The target is excisionase from Psychrobacter.

Target sequence: MKGIYYTTQDIKDIFQWKSSDTIKQRQKSGFLPKPDIKGRPNKWLKVKIDAIVGIDTDPEIQDKLTK

Starting antibody Fv: VH: EVQLVESGGGLVQPGGSLRLSCAASGFTFSDSYMNWVRQAPGKGLEWVGEIVPVNNIYTTHYAESVKGRFTISRDDSKNSLYLQMNSLKTEDTAVYYCARNLRPRRRRGKPVNPDSPWGQGTTVTVSS VL: DIVMTQTPLSLSVTPGQPASISCKSSQSVLLLQRITRLNWVLQKPGQSPQRLIYEASKRDSGVPDRFSGSGSGTDFTLKISRVEAEDVGVYYCMQPLLPPTFGQGTKLEIK

Folding the sequences together gives this model.
Amino acid sequence: MKGIYYTTQDIKDIFQWKSSDTIKQRQKSGFLPKPDIKGRPNKWLKVKIDAIVGIDTDPEIQDKLTK
Amino acid sequence: EVQLVESGGGLVQPGGSLRLSCAASGFTFSDSYMNWVRQAPGKGLEWVGEIVPVNNIYTTHYAESVKGRFTISRDDSKNSLYLQMNSLKTEDTAVYYCARNLRPRRRRGKPVNPDSPWGQGTTVTVSS
Amino acid sequence: DIVMTQTPLSLSVTPGQPASISCKSSQSVLLLQRITRLNWVLQKPGQSPQRLIYEASKRDSGVPDRFSGSGSGTDFTLKISRVEAEDVGVYYCMQPLLPPTFGQGTKLEIK
């Protein structure tokens, strides 16, 4: 089963950002939402990031979220 | 048959408020990424903000120049997009356009309904 | 923010001749390591903007095949193989990722 979160490294890979400073700046500006789970690593719900990217979230993951 | 029609522009004093509307027809509004883009007289295009569906909620994003003053909303039952503008400044003077899908949605690796119509614009003038 | 820089800012072309507009982005507009988020938008005199090209090279419906987009990474080009009178206006490149940003525009005129 696919997870429902992206990690910090996933975010960097998606946007081709090289440093965590970029993530901080994008959160401060409001273009990257705050993590849904704060931790090591931070985690973001895929549905939120996928909307920013412009892709549909996997239906299997959506079913998990809506039930 | 695809149409976007803005309305609600006008003359307003600095510090005032104005609400713009965008009536949509001819496409599935509820799953569309909707945007406001403006153009000051004699100037280029400037993005104002967007509203995008995320599951059963909407997420909005704003240009830094309008953040905290402008609010984007939508009513899918009326196929309408709105821009509430508060604390208006003279630099907000522009033609305001609503636009669909500045970026196309992608489903299973393919663009879906990539069309990107723009409305005719509505003029907002902020002067004392 | 990603700064989009167009050259030239003004272009005067004899009808029937080719035209080329360059767009440079301050950062890569590549997304998911494969999707180039680069649009070309035309605003004809007295009209609303209309998108011509998305994802760097894909023509929107109804756009003539004399328009073509190319490029990758940070360097992009819009070409018009044979300019017609109806092509006059201001051409903008833009990237639609957050925050969306536009180039300064290139005004195309007929000589």
């Amino acid at each position: 089963m696919k997870g429902i979160y992206y990690t910090t490294q996933d975010i960097k890979d998606i946007f081709q950002w090289k440093s965590s400073d970029t993530i901080k700046q994008r959160q401060k500006s409001g273009f990257l939402p705050k993590p849904d789970i704060k931790g090591r690593p931070n985690k973001w719900l895929k549905v939120k990031i996928d909307a920013i990217v412009g892709i549909d979230t996997d239906p299997e993951i959506q079913d998990k979220l809506t039930k | 048959e695809v149409q976007l029609v803005e309305s609600g522009g006008g003359l307003v004093q600095p510090g005032g408020s104005l609400r713009l509307s965008c009536a949509a027809s001819g496409f599935t509004f509820s799953d569309s990424y909707m945007n406001w883009v403006r153009q000051a007289p004699g100037k280029g295009l400037e993005w104002v903000g967007e509203i995008v569906p995320v599951n059963n909620i909407y997420t909005t994003h704003y240009a830094e120049s309008v953040k905290g003053r402008f609010t984007i909303s939508r009513d899918d039952s009326k196929n309408s997009l709105y821009l509430q503008m508060n604390s208006l400044k003279t630099e907000d003077t522009a033609v305001y356009y609503c636009a669909r899908n500045l970026r196309p949605r992608r489903r299973r690796g393919k663009p879906v309904n990539p069309d990107s119509p723009w409305g005719q614009g509505t003029t907002v003038t902020v002067s004392s | 923010d990603i700064v989009m820089t167009q050259t030239p800012l003004s272009l005067s072309v004899t009808p029937g001749q080719p035209a080329s507009i360059s767009c440079k982005s301050s950062q890569s507009v590549l997304l998911l390591q494969r999707i180039t988020r680069l649009n070309w938008v035309l605003q004809k005199p007295g009209q609303s903007p209309q998108r011509l090209i998305y994802e760097a090279s894909k023509r929107d419906s109804g756009v003539p095949d004399r328009f073509s987009g190319s490029g990758s990474g940070t360097d992009f080009t819009l070409k018009i193989s044979r300019v017609e009178a109806e092509d006059v206006g201001v051409y903008y490149c833009m990237q639609p990722l957050l925050p969306p940003t536009f180039g300064q525009g290139t005004k195309l005129e007929i000589k």

All structures and binding outcomes here are computed predictions, not measurements.

## Trial 1: light-chain R37→D

The light-chain R37→D variant (numbering runs sequentially along each chain) is predicted to bind less tightly than the starting design. The arginine hydrogen-bonds to the backbone of target V53, while the variant has no reliably modelled binding position. Aspartate is shorter and cannot donate a hydrogen bond to a backbone carbonyl, which may explain the loss.

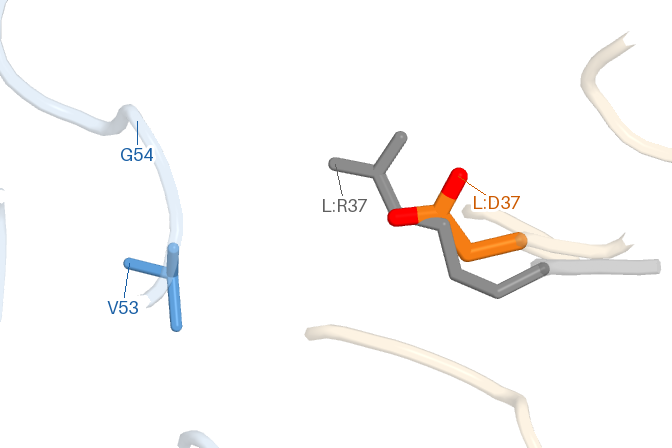
Light-chain R37→D beside target V53 and G54, with the old side chain gray, the new one orange and target residues blue. Each close-up shows one of several predicted models, with close polar atoms joined by dashes; the description keeps to bonds found in a majority of the models.

## Trial 2: heavy-chain N55→G and R103→F, light-chain L98→I

These swaps together are expected to leave binding about unchanged, and they are not kept. Heavy-chain position 55 loses target V47 and Q62, and heavy-chain F103 gives up hydrogen bonds to the backbone of target A51 and I52. Light-chain I98 still rests against target F31 and I52 but loses a bond to target R26. New packing between heavy-chain H61 and target I52 may partly compensate.

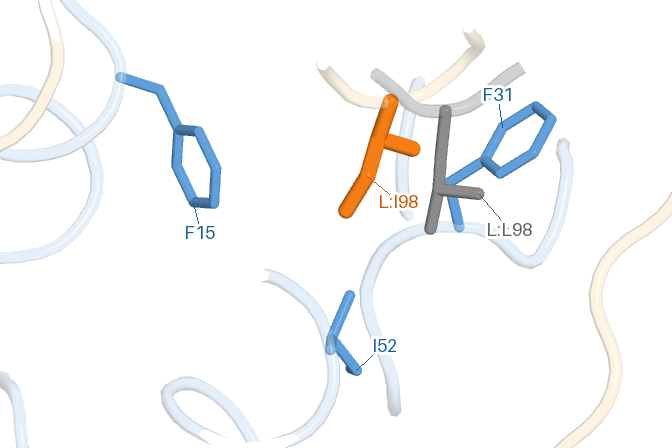
Light-chain L98→I with target F15, F31 and I52.

## Trial 3: heavy-chain Y33→W, P53→Y and R103→Y

With these swaps in place, predicted binding is weaker than in the starting design. Heavy-chain Y33 and R103 originally hydrogen-bond to the backbone of target A51, which heavy-chain P53 grazes. The variant cannot be placed with confidence. Three bulky rings may crowd this patch, but no single swap can be blamed.

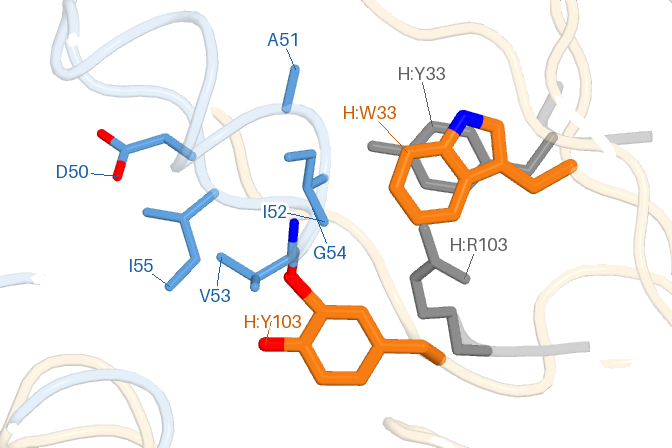
Heavy-chain Y33→W and R103→Y along target D50 through I55.

## Trial 4: heavy-chain R105→Q

The computed outlook for heavy-chain R105→Q is weaker binding than the starting design. The arginine forms a salt bridge with target D56, and no dependable complex emerges without it. Glutamine is polar but neutral, so the positive charge probably matters here.

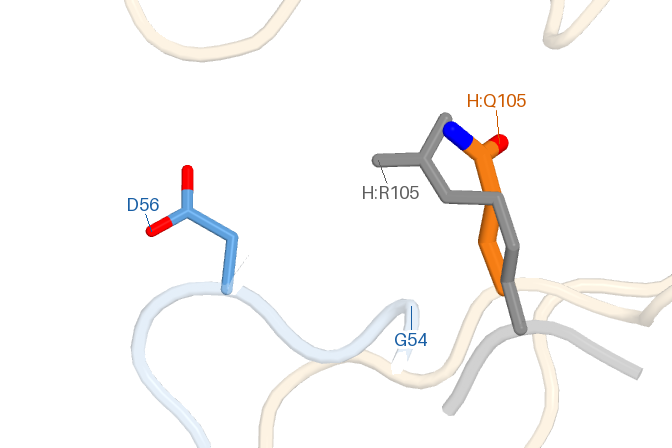
Heavy-chain R105→Q near target G54 and D56.

## Trial 5: heavy-chain Y33→R

The heavy-chain Y33→R mutant looks like a step backward in predicted binding, so the start remains the best design so far. The tyrosine lies against target G54 and hydrogen-bonds to the backbone of target A51. The variant's placement is uncertain. Arginine can also donate hydrogen bonds, but may lack the shape to replace the ring.

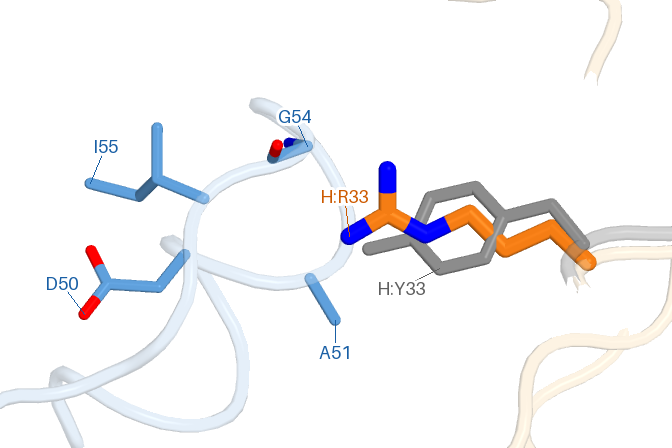
Heavy-chain Y33→R overlaid on the earlier pose, near target A51 and G54.

## Trial 6: light-chain L30→I, L31→V and Q33→R

This variant performs far better than the start in the predictions and becomes the best design so far. In the light chain, V31 keeps target F15 and V53 but releases target I14, while R33 takes over packing against target Q16 from position 30.

The antibody also shifts on the target. Heavy-chain Y33 trades packing against target G54 for a hydrogen bond to target D56, light-chain I2 reaches target F31, and light-chain Q27 bonds to target R26. Heavy-chain W47 and V54 lose target F31 and A51, respectively. The gain may come from this reseating and cannot be assigned to one swap.

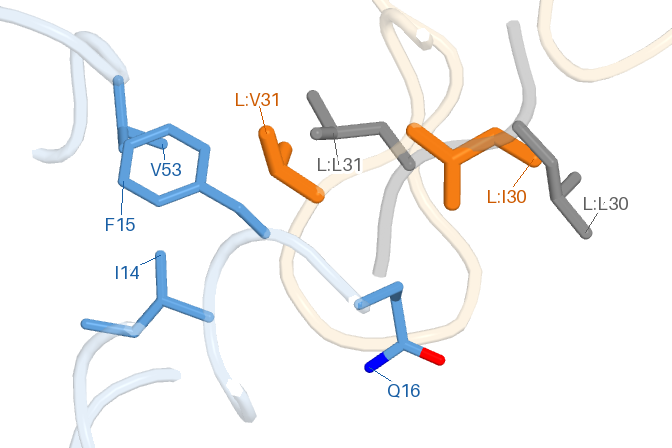
Light-chain L31→V and L30→I with target I14, F15, Q16 and V53.

## Trial 7: light-chain L32→V

The light-chain L32→V variant is predicted to bind far less tightly than the best design so far. The leucine nestles among target I14, I55, I61 and L65, and its backbone pairs with that of target I14. The variant finds no convincing fit. Valine is also hydrophobic, but probably too short to span this cluster.

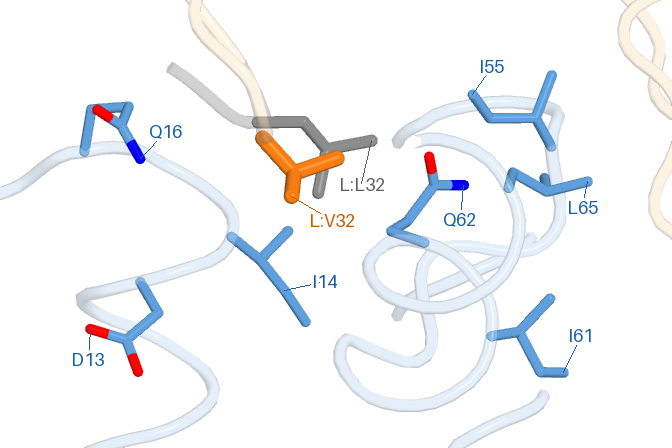
Light-chain L32→V among target residues including I14, I55, I61 and L65.

## Trial 8: light-chain I35→V, L97→N and L98→I

The expectation is that these swaps greatly weaken binding. Beforehand, light-chain I35 has no lasting contact, light-chain L97 covers target F31 and V53, and light-chain L98 meets target A51 and I52, sharing a backbone hydrogen bond with the latter. The new contacts cannot be modelled reliably. Polar asparagine on a hydrophobic patch is a plausible cause, though it is not tested alone.

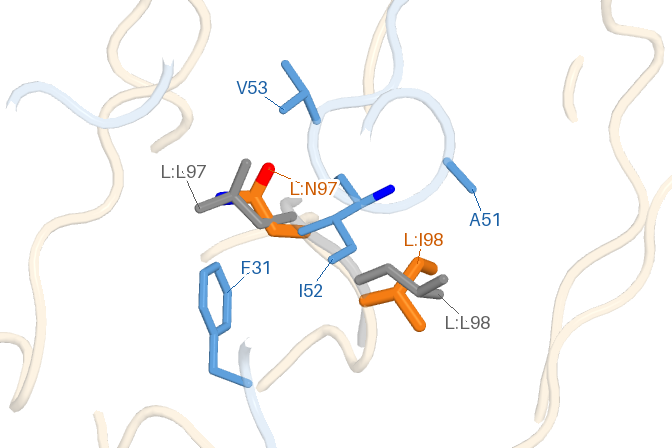
Light-chain L98→I and L97→N overlaid on the earlier pose, with target F31, A51, I52 and V53.

## Trial 9: heavy-chain P104→G, light-chain R33→K and L98→P

With these swaps, modelled binding is weaker than in the best design so far. Heavy-chain position 104 only brushes target G54 either way, while light-chain K33 loses target Q16. Light-chain P98 touches target F31 and I52 but drops the backbone bond to the latter, perhaps because proline has no amide hydrogen.

The antibody shifts, gaining some heavy-chain packing but losing the bond from heavy-chain Y33 to target D56 and the contact between light-chain L97 and target V53.

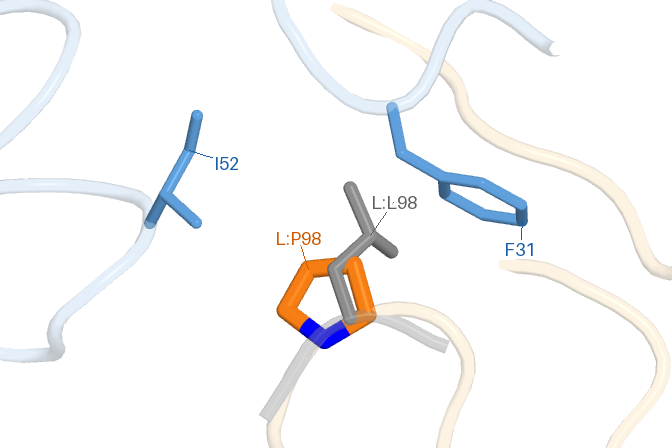
Light-chain L98→P with target F31 and I52, the old binder overlaid on the new pose.

## Trial 10: heavy-chain Y33→H and R105→Y, light-chain V31→Y

The predicted outlook for this combination is strongly negative. It replaces heavy-chain Y33, which bonds to target D56, heavy-chain R105, now only lightly engaged, and light-chain V31, which sits against target F15 and V53. No trustworthy arrangement results. Tyrosine may be too large for the valine's space, though the other swaps could contribute.

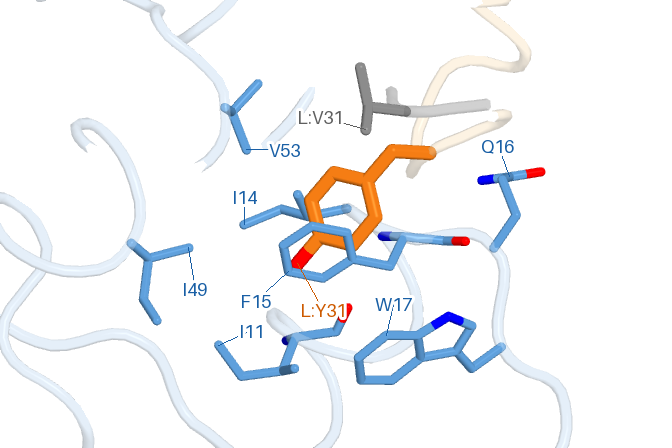
Light-chain V31→Y overlaid on the earlier pose, near target I14, F15, W17 and V53.

## Trial 11: heavy-chain R103→Y

The heavy-chain R103→Y mutant looks like a large step backward in computed binding. The arginine hydrogen-bonds to the backbone of target A51 and I52, and the variant has no well-defined placement. Losing those bonds may matter, but phenylalanine is tolerated here in trial 2, so the cost may depend on the pose, the accompanying swaps or tyrosine's hydroxyl.

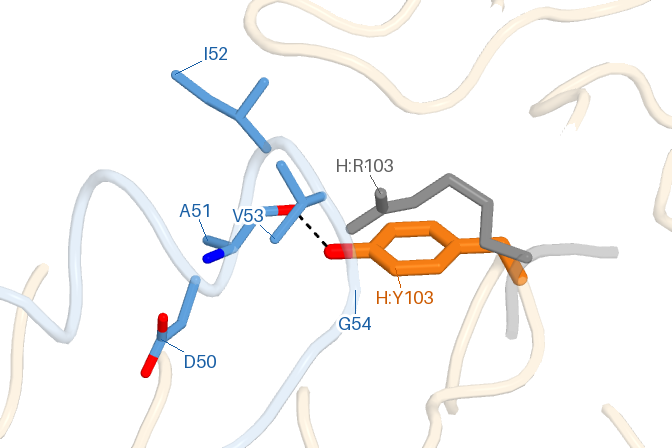
Heavy-chain R103→Y beside target D50 through G54.

## Trial 12: light-chain P96→I

The light-chain P96→I variant is predicted to outperform the best design so far, and it is carried forward. Both residues merely skim target I52, so the contacts do not explain the gain. Removing proline's constraint may help the neighbouring light-chain L97 and L98 settle.

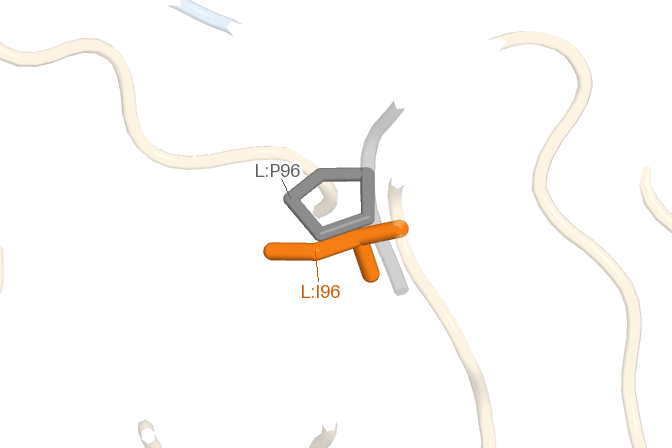
Light-chain P96→I, with no target residue close enough to be drawn.

## Trial 13: light-chain I30→L, R33→Q and I96→A

This variant is predicted to bind more tightly and becomes the best design so far. Light-chain positions 30 and 33 regain their starting residues, and their glancing contacts give way to hydrogen bonds with target Q16 involving backbone atoms. Light-chain Q33 also packs against that residue. Light-chain A96, like the isoleucine, hardly reaches target I52. The new bonds plausibly account for the gain, although no swap is isolated.

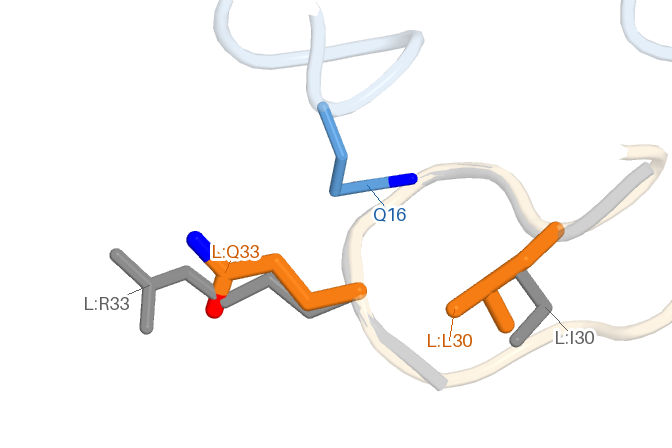
Light-chain I30→L and R33→Q around target Q16.

## Trial 14: heavy-chain I57→N and R108→H, light-chain V31→H

These swaps are expected to weaken binding sharply. Beforehand, heavy-chain I57 leans on target T66, heavy-chain R108 forms a salt bridge with target D58, and light-chain V31 meets target F15 and V53. The variant's binding position is unresolved. Two hydrophobic side chains turn polar and a positive charge is largely lost, any of which could be costly.

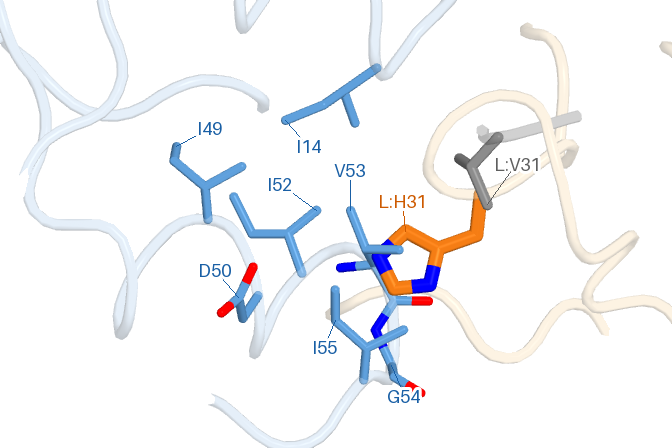
Light-chain V31→H overlaid on the earlier pose, near target I14, I49 and V53.

## Trial 15: light-chain V31→A

With light-chain V31→A in place, predicted binding is far weaker than in the best design so far. Alanine keeps target V53 but no longer reaches target F15, and light-chain Q33 loses its hydrogen bond to target Q16. Valine's two methyl groups seem both to fill this space and to steady the surrounding loop.

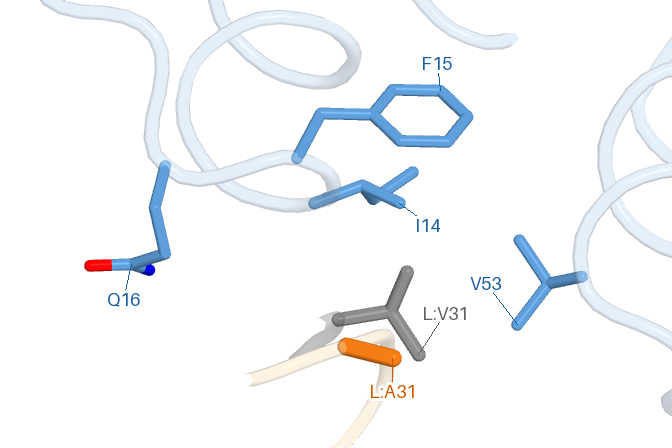
Light-chain V31→A with target I14, F15, Q16 and V53.

## Trial 16: light-chain R37→T

The computed outlook for light-chain R37→T is much weaker binding. The arginine's hydrogen bond to the backbone of target V53 disappears, and threonine makes no persistent contact. Since both neutral threonine and the aspartate of trial 1 fare poorly, this position probably needs a long hydrogen-bond donor.

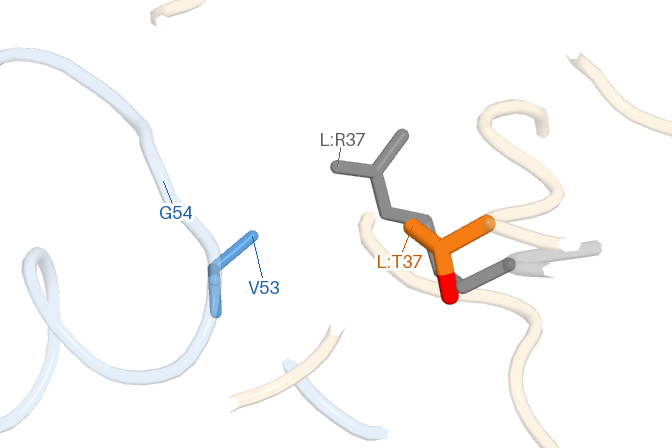
Light-chain R37→T beside target V53 and G54.

## What the predictions favor

The best design overall comes from trial 13 and is predicted to bind far better than the start. It differs only by light-chain L31→V and P96→A.

Final design: VH: EVQLVESGGGLVQPGGSLRLSCAASGFTFSDSYMNWVRQAPGKGLEWVGEIVPVNNIYTTHYAESVKGRFTISRDDSKNSLYLQMNSLKTEDTAVYYCARNLRPRRRRGKPVNPDSPWGQGTTVTVSS VL: DIVMTQTPLSLSVTPGQPASISCKSSQSVLVLQRITRLNWVLQKPGQSPQRLIYEASKRDSGVPDRFSGSGSGTDFTLKISRVEAEDVGVYYCMQALLPPTFGQGTKLEIK

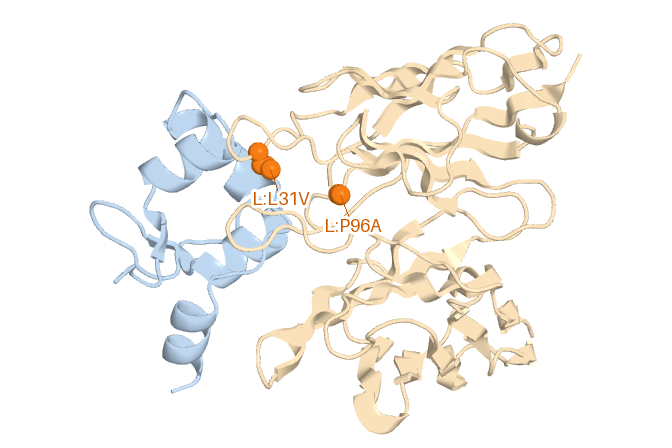
The final complex, with the target pale blue, the binder pale orange and side chains that differ from the start as orange spheres.

In the light chain, the predictions favor closely sized hydrophobic residues: V31 against target F15 and V53, L32 against target I14 and I55, and L97 and L98 across target F31 and A51 through V53. Light-chain L30 and Q33 secure target Q16, and light-chain Q27 holds target R26. At light-chain position 96, designs with isoleucine or alanine fare better than those with proline.

The target's exposed backbone and acidic residues appear to suit arginine. Light-chain R37 and heavy-chain R103 bond to the backbone of target A51 through V53, while heavy-chain R105, R107 and R108 pair with target D56 and D58. Heavy-chain Y33 and the backbone of heavy-chain R106 add hydrogen bonds to target D56.

The predictions argue against shortening light-chain V31, L32 or R37, neutralizing heavy-chain R105, and the heavy-chain swaps Y33→R and R103→Y. Bulky or polar residues at light-chain 31, asparagine at light-chain 97 and proline at light-chain 98 also look unfavorable, though that evidence comes only from combined swaps.